# Fitting a minibinder to a ribosome silencing factor

A tyrosine on a loop marks one edge of this site on the ribosome silencing factor from Vampirovibrio. A 92-residue helical minibinder lies across it and the neighbouring strands. Every structure and binding outcome here is computed, not measured.

Target: MTQTPQNTMSAFELAVLAANLAEAKKASETLVLDTGKVSYLADYFVICTGDSPAQIRTIADEIDKAFRKHGQVRIGSELDKTYRWCLLDYGDVVIHVMHRNEREFYQLENFWSHANVVAPEKWLNRSLPEAS

Starting binder: SIQWEILKNDAVYLIITGPKVVRDIVENVDPDDLELLEEALEKLEDRIDKKFDKLLSEARTEEDYEELEELIDKYTDSVEGYAMILKWRRSQ

Predicted complex (target, then binder):
């Protein structure tokens, strides 16, 4: 890649964007984890739960579409064609959109039990730029 | 130590999510795009190798070295599985 992408949003703002998009699509148990001091993989992890493949697909597609509009390129994995567990890795922000069964089985948030949970009042309806 | 636990948790996370990453790639990428499969696998392996290098540099006790050896064994088994999947795709 010979060009430097324009970074229009901080990692926190991107995590907030992802969380709000998930909530707009009726995700449940959305967690925003400030992991920069307890993981070298990312500054933020966003983990949310969907109850059907269609819902999970919608959540993942909307997040990826919005992130592409802000110059983010997915670097980790392709989207799961079964839409039971979508992993969206953008480097500084990693998003997991999981079916309830996978969420309960893997309990990924336990890897960062020492991370600060960003309280919903700090991210819900906060600073979302309008795309149009 | 806290540094050790951070690095170990990162490594375990990558080892646990690695099979999903490989499966998603295999199921979504056209066989004609094997370079994309290889690149994605190499990036995953590089991330895990960097964690192991860091763990080795931070190891202090015999227990640390024993834990690292167990993680490396678990990862090596996973890498052999990934290599088999990639080799199979190349023959298609």
């Amino acid at each position: 890649m010979t060009q430097t992408p324009q970074n229009t949003m901080s990692a926190f703002e991107l995590a907030v964007l992802a969380a709000n998009l998930a909530e707009a699509k009726k995700a449940s148990e959305t967690l925003v984890l400030d992991t920069g001091k307890v993981s070298y993989l990312a500054d933020y992890f966003v983990i949310c739960t969907g109850d059907s493949p269609a819902q999970i697909r919608t959540i993942a597609d909307e997040i990826d579409k919005a992130f592409r509009k802000h110059g983010q390129v997915r670097i980790g994995s392709e989207l799961d064609k079964t839409y039971r567990w979508c992993l969206l890795d953008y480097g500084d922000v990693v998003i997991h959109v999981m079916h309830r069964n996978e969420r309960e089985f893997y309990q990924l948030e336990n890897f960062w039990s020492h991370a600060n949970v960003v309280a919903p009042e700090k991210w819900l309806n906060r600073s979302l730029p309008e795309a149009s | 130590s806290i540094q050790w636990e951070i690095l170990k948790n990162d490594a375990v996370y990558l080892i646990i999510t690695g099979p999903k990453v490989v499966r998603d790639i295999v199921e979504n990428v056209d066989p004609d795009d094997l370079e994309l499969l290889e690149e994605a696998l190499e990036k995953l392996e590089d991330r895990i190798d960097k964690k192991f290098d860091k763990l080795l540099s931070e190891a202090r006790t015999e227990e640390d070295y024993e834990e690292l050896e167990e993680l490396i064994d678990k990862y090596t088994d996973s890498v052999e599985g990934y290599a088999m999947i990639l080799k199979w795709r190349r023959s298609q």

Each variant mutates the baseline, the best binder so far, and is compared with it.

## 1. A40E

Q: Binder A40, on helix 2, has no steady target contact. Should I expect A40E to leave binding intact, or change it?

A: Change it, much for the better, the prediction says. E40 hydrogen-bonds to target S77, and binder R47, K51 and L55 gain contacts with target I75, D89 and Y40. The longer side chain probably helps seat helix 2. A40E joins the baseline.

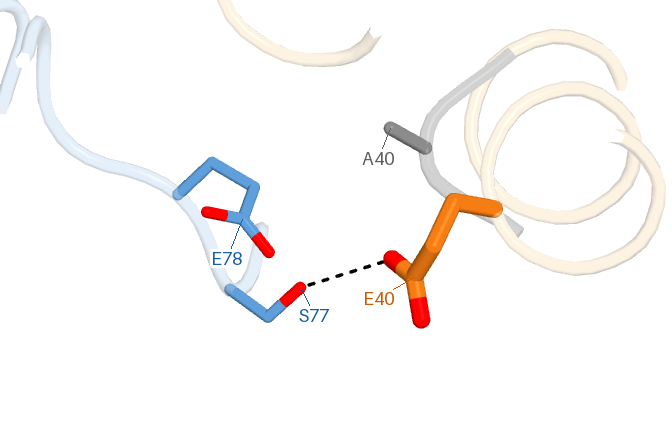
A40E near S77 and E78, old binder overlaid on the new pose, with the old side chain gray, the new orange and target residues blue. Here and below, any dashes link polar atoms that lie close in one sampled model; the text counts only contacts that most of the models share.

## 2. V12Q

Q: Binder V12, on helix 1, rests against target F111. What does V12Q do to predicted affinity?

A: Lowers it. Q12 still meets F111. A polar amide may suit that ring less well in this baseline, though the contacts show no clear loss.

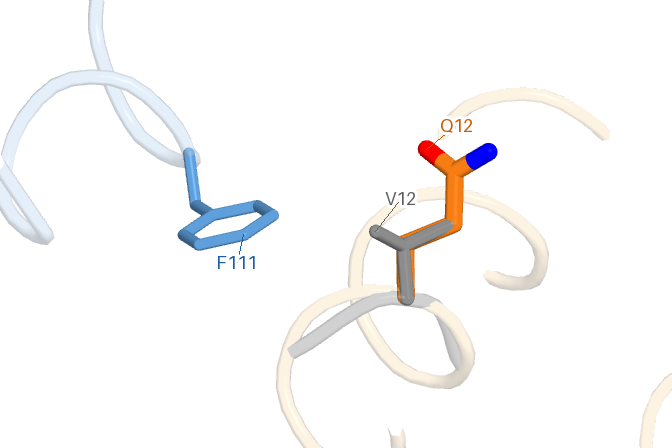
V12Q beside target F111.

## 3. V12Q+V21N

Q: On binder helix 1, V12 touches target F111 and V21 grazes target L87. Does V12Q+V21N make a better or worse binder?

A: A much worse one, as modelled. Both contacts persist, but binder Q3 loses its hydrogen bond to target Y40, and R47 and K51 lose target I75 and D89. The drop exceeds that of V12Q alone, implicating V21N.

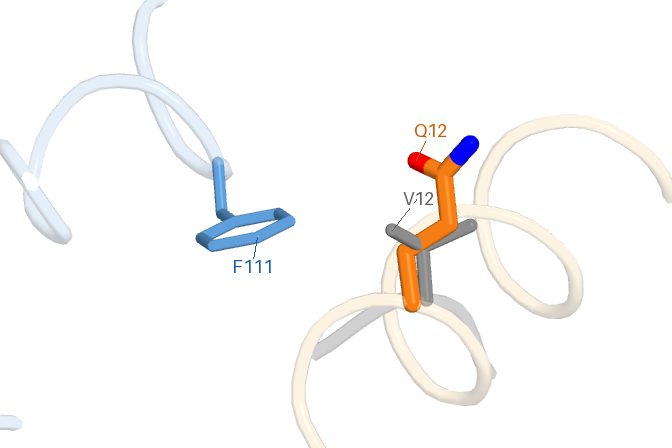
V12Q with target F111.

## 4. P19K+M84K

Q: Binder P19 (helix 1) and M84 (helix 3) make no steady target contact. Is P19K+M84K a poorer binder than the baseline?

A: No, it is predicted to be better. Neither lysine engages the target, but binder I25 and N28 gain contacts along target L79 and K81. Removing a proline may regularize helix 1, though neither mutation is tested alone. Both carry forward.

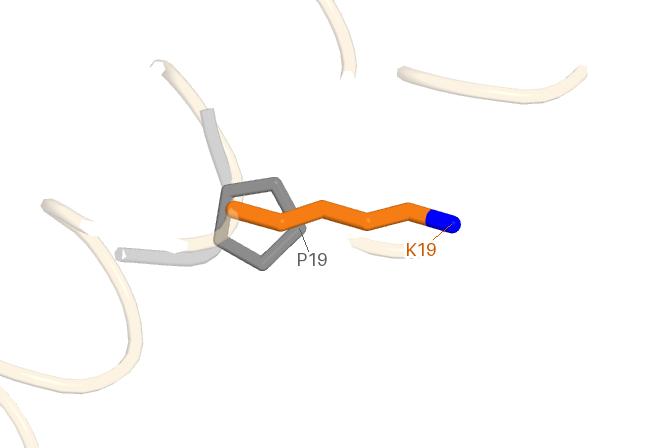
P19K, with no target residue close enough to draw.

## 5. V21N

Q: Binder V21 now has no steady target contact. What is the impact of V21N on binding strength?

A: Predicted strength falls sharply, and no reliable pose emerges. Valine may support the binder's own packing, which polar asparagine could disturb in this setting.

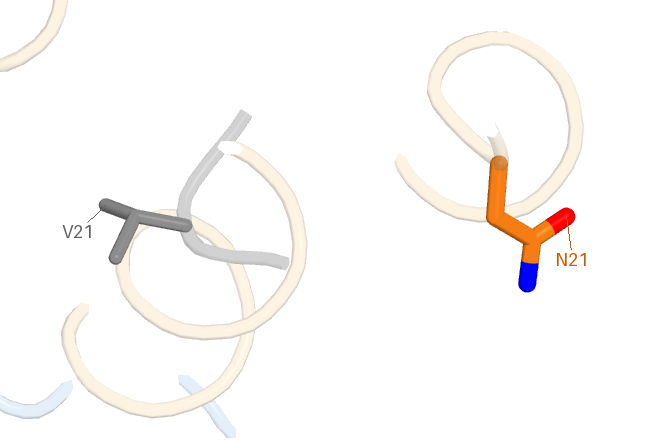
V21N overlaid on the earlier pose, with no target residue close enough to draw.

## 6. I6L+N9L

Q: On binder helix 1, I6 touches target V38 and Y40, while N9 contacts target F111 and hydrogen-bonds to its backbone. Should I expect I6L+N9L to change binding?

A: Yes, much for the worse in the model. L6 keeps only V38, and L9 touches F111 but cannot make the side-chain hydrogen bond. Either loss could contribute.

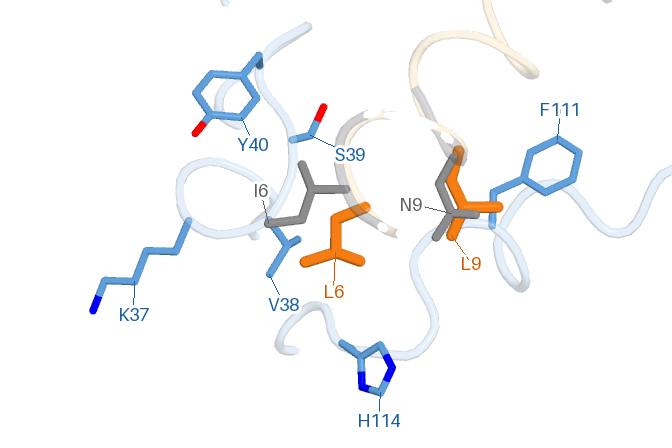
I6L+N9L near target V38, Y40 and F111.

## 7. I6L+V12I

Q: Binder I6 lies against target V38 and Y40, and V12 against target F111. What does I6L+V12I do to affinity?

A: Nothing meaningful; predicted affinity holds steady. L6 again gives up Y40, while I12 keeps F111. This suggests N9L is the costlier mutation in the previous variant.

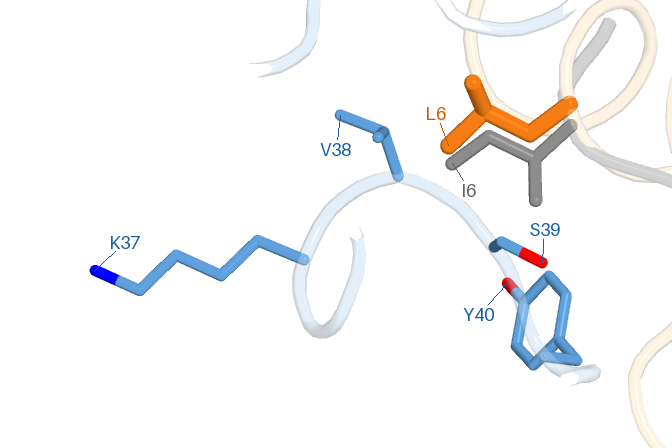
I6L beside target K37, V38, S39 and Y40.

## 8. Y13H+E40D

Q: Binder Y13, on helix 1, nestles among target L41, F45, H96, F111 and W112, hydrogen-bonding to H96. Binder E40 touches target L79. Is the binder better or worse with Y13H+E40D?

A: Far worse, by prediction, with no dependable pose. Both side chains shrink, so histidine may underfill the aromatic pocket and aspartate may fall short of the target. Their effects cannot be separated.

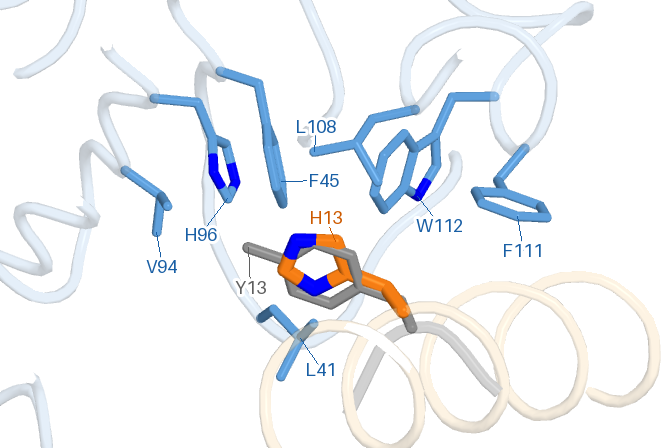
Y13H among target L41, F45, H96, F111 and W112.

## 9. Y13R

Q: Binder Y13 fills that pocket and bonds to target H96. Is Y13R a poorer binder than the baseline?

A: Yes, far poorer in the prediction, again without a trustworthy pose. A flexible, charged side chain probably cannot replace a phenol ring in these largely nonpolar surroundings.

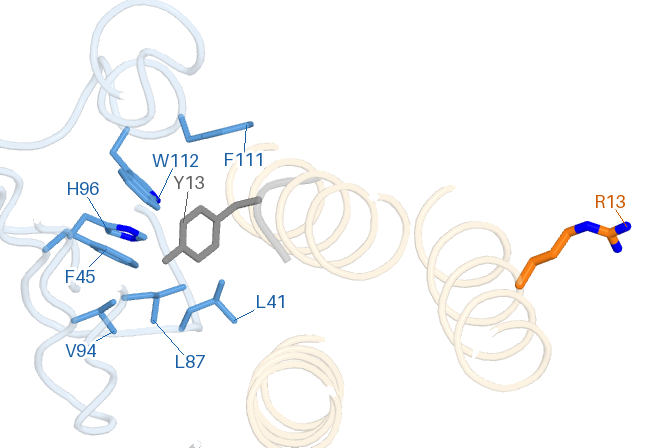
Y13R overlaid on the earlier pose, near target L41, F45, H96, F111 and W112.

## 10. L55Y

Q: Binder L55, on helix 2, leans on target Y40. How does L55Y affect binding strength?

A: Computed strength decreases greatly. Y55 touches target Y40 and L41, while binder N28 loses its hydrogen bond to the target K81 backbone. Despite the added contact, the bulky ring may crowd the interface.

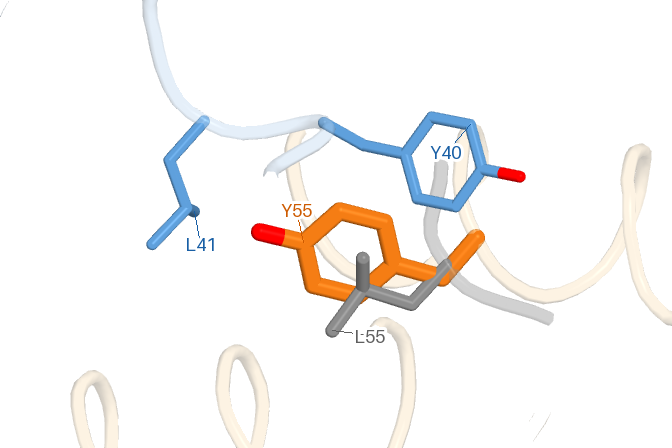
L55Y beside target Y40 and L41.

## 11. V12Q+E58K

Q: Binder V12 touches target F111, and E58, on helix 2, touches target Y40. Should I expect V12Q+E58K to leave binding intact?

A: Expect a change for the better. Both contacts remain, and binder K54 gains a hydrogen bond to the target Y40 backbone. V12Q alone hurt an earlier baseline, so E58K may be responsible, perhaps because lysine suits an aromatic face, but it is never isolated. Both join the baseline.

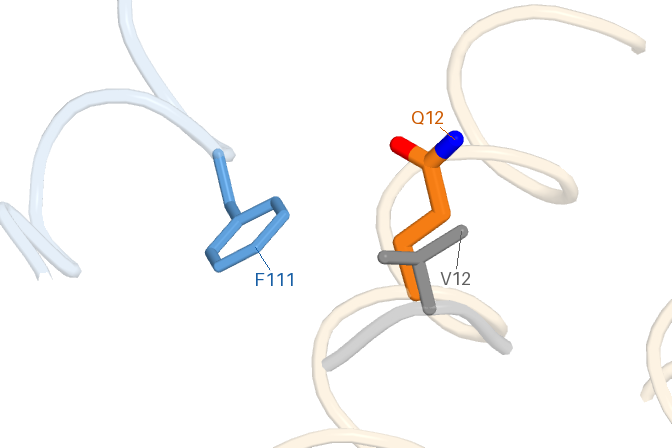
V12Q next to target F111.

## 12. F52Y

Q: Binder F52, on helix 2, has no steady target contact. What does F52Y do to affinity?

A: Lowers it, in the model. Y52 also stays off the target, while binder N9 loses its packing against target F111. The added hydroxyl may disturb the binder's interior; the contacts leave the cause unclear.

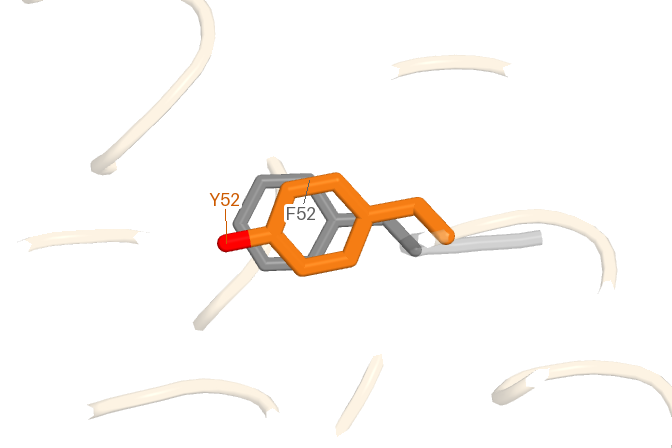
F52Y, with no target residue close enough to draw.

## 13. V21N+N28D

Q: Binder V21 makes no steady target contact, while N28, on helix 1, touches target L79 and K81 and hydrogen-bonds to their backbones. Does V21N+N28D make a better or worse binder?

A: A much worse predicted binder. Neither new residue holds the target. Aspartate lacks asparagine's donor group and may be repelled by target D80, but V21N could explain the drop by itself.

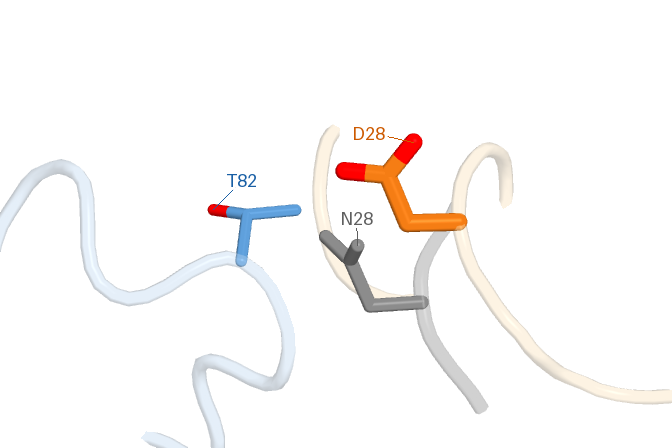
N28D near target T82, with the old binder overlaid on the new pose.

## 14. N9V+I16F

Q: Binder N9 touches target F111 and bonds to its backbone; I16, also on helix 1, touches target Y106 and F111. Is N9V+I16F poorer than the baseline?

A: Yes, it is predicted to be poorer. V9 adds target W112 and F16 adds target W85 and L108, but the hydrogen bond disappears, and binder Q12 and T17 lose F111 and W85. The extra nonpolar contact may come at its neighbours' expense.

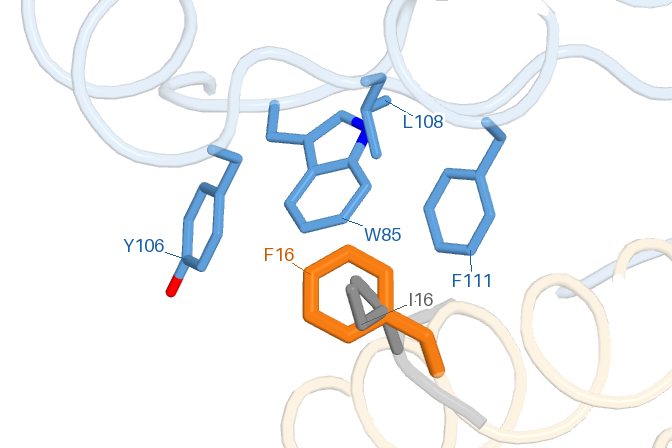
I16F among target W85, Y106, L108 and F111.

## 15. I2R+E40K

Q: Binder I2, at the start of helix 1, has no steady target contact; binder E40 bonds to target S77 and touches L79. What is the impact of I2R+E40K?

A: Predicted binding strength is essentially unaffected. R2 brushes target V38, and K40 forms a salt bridge with target E78. This loop appears to offer a partner for either charge.

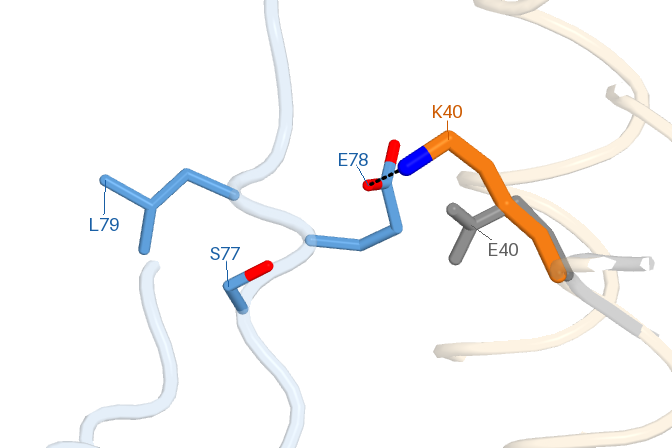
E40K beside target S77, E78 and L79.

## 16. V21N+A83V

Q: Neither binder V21 nor A83, on helix 3, steadily contacts the target. Should I expect V21N+A83V to change binding?

A: No, modelled binding stays about the same, and both positions remain off the target. The larger V83 might restore internal packing lost with V21N, but the contacts cannot confirm that, and the baseline has changed since V21N was tried alone.

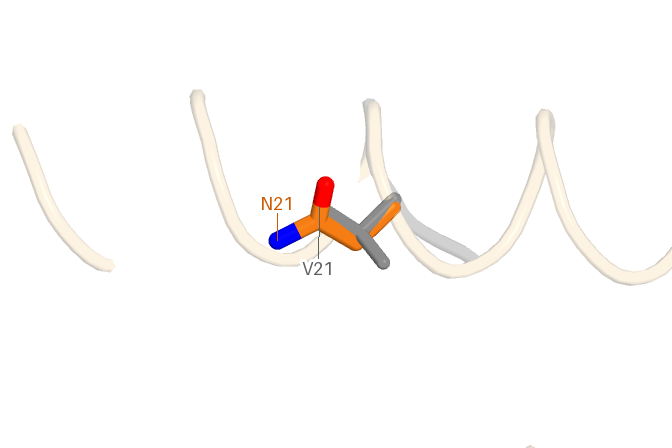
V21N, with no target residue close enough to draw.

## 17. E5D

Q: Binder E5, on helix 1, only skims target H114. What does E5D do to affinity?

A: Little; computed affinity holds steady. The shorter D5 keeps the charge and drops a contact that probably contributed little.

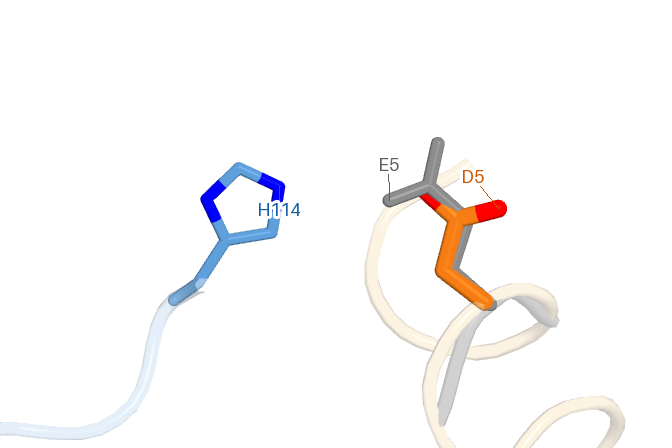
E5D near target H114.

## 18. I6L+N9K

Q: Binder I6 touches target V38 and Y40, and N9 touches target F111 and bonds to its backbone. Is the binder better or worse with I6L+N9K?

A: Worse, as predicted. L6 retains only V38, and K9 meets F111 without the hydrogen bond. Since I6L is tolerated alongside V12I, the missing bond is the likelier cause.

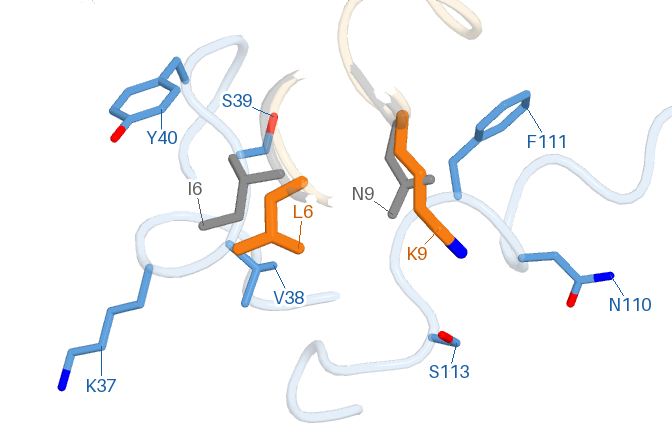
I6L+N9K near target V38, Y40 and F111.

## The resulting binder

The best design carries V12Q+P19K+A40E+E58K+M84K. It is predicted to bind far better than the start, with a confidently modelled interface.

Final binder: SIQWEILKNDAQYLIITGKKVVRDIVENVDPDDLELLEEELEKLEDRIDKKFDKLLSKARTEEDYEELEELIDKYTDSVEGYAKILKWRRSQ

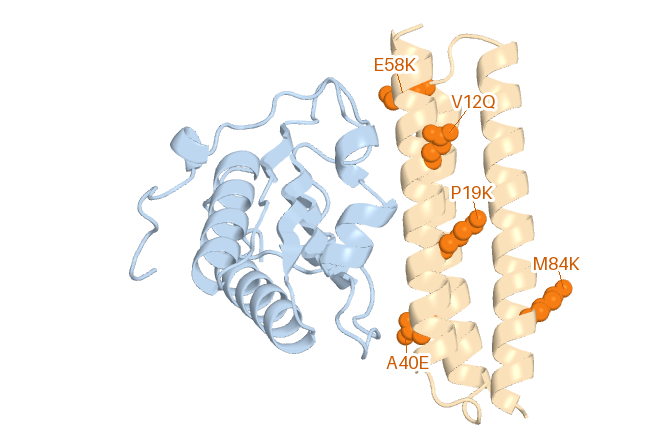
The final complex, with the target pale blue, the binder pale orange and the mutated side chains as orange spheres.

## What the target wants

The predictions favor tyrosine at binder position 13, filling the pocket by target F45, H96 and W112. They also favor asparagine at binder positions 9 and 28, bonding to target backbone, although those are only changed in paired mutations. Binder D10 bonds to target S39 and Y40, and K20 to target W85; neither is varied.

Around target Y40, the favored design places binder I6, L7 and L55, with lysines at 54 and 58. Binder position 40 appears to want a long polar side chain, of either charge, reaching the target's S77 loop.

Away from the interface, the predictions favor binder K19 and K84 together, and keeping F52. They disfavor arginine at 13, tyrosine at 55, and asparagine at 21, which is tolerated only alongside A83V. Extra contacts alone do not guarantee stronger predicted binding.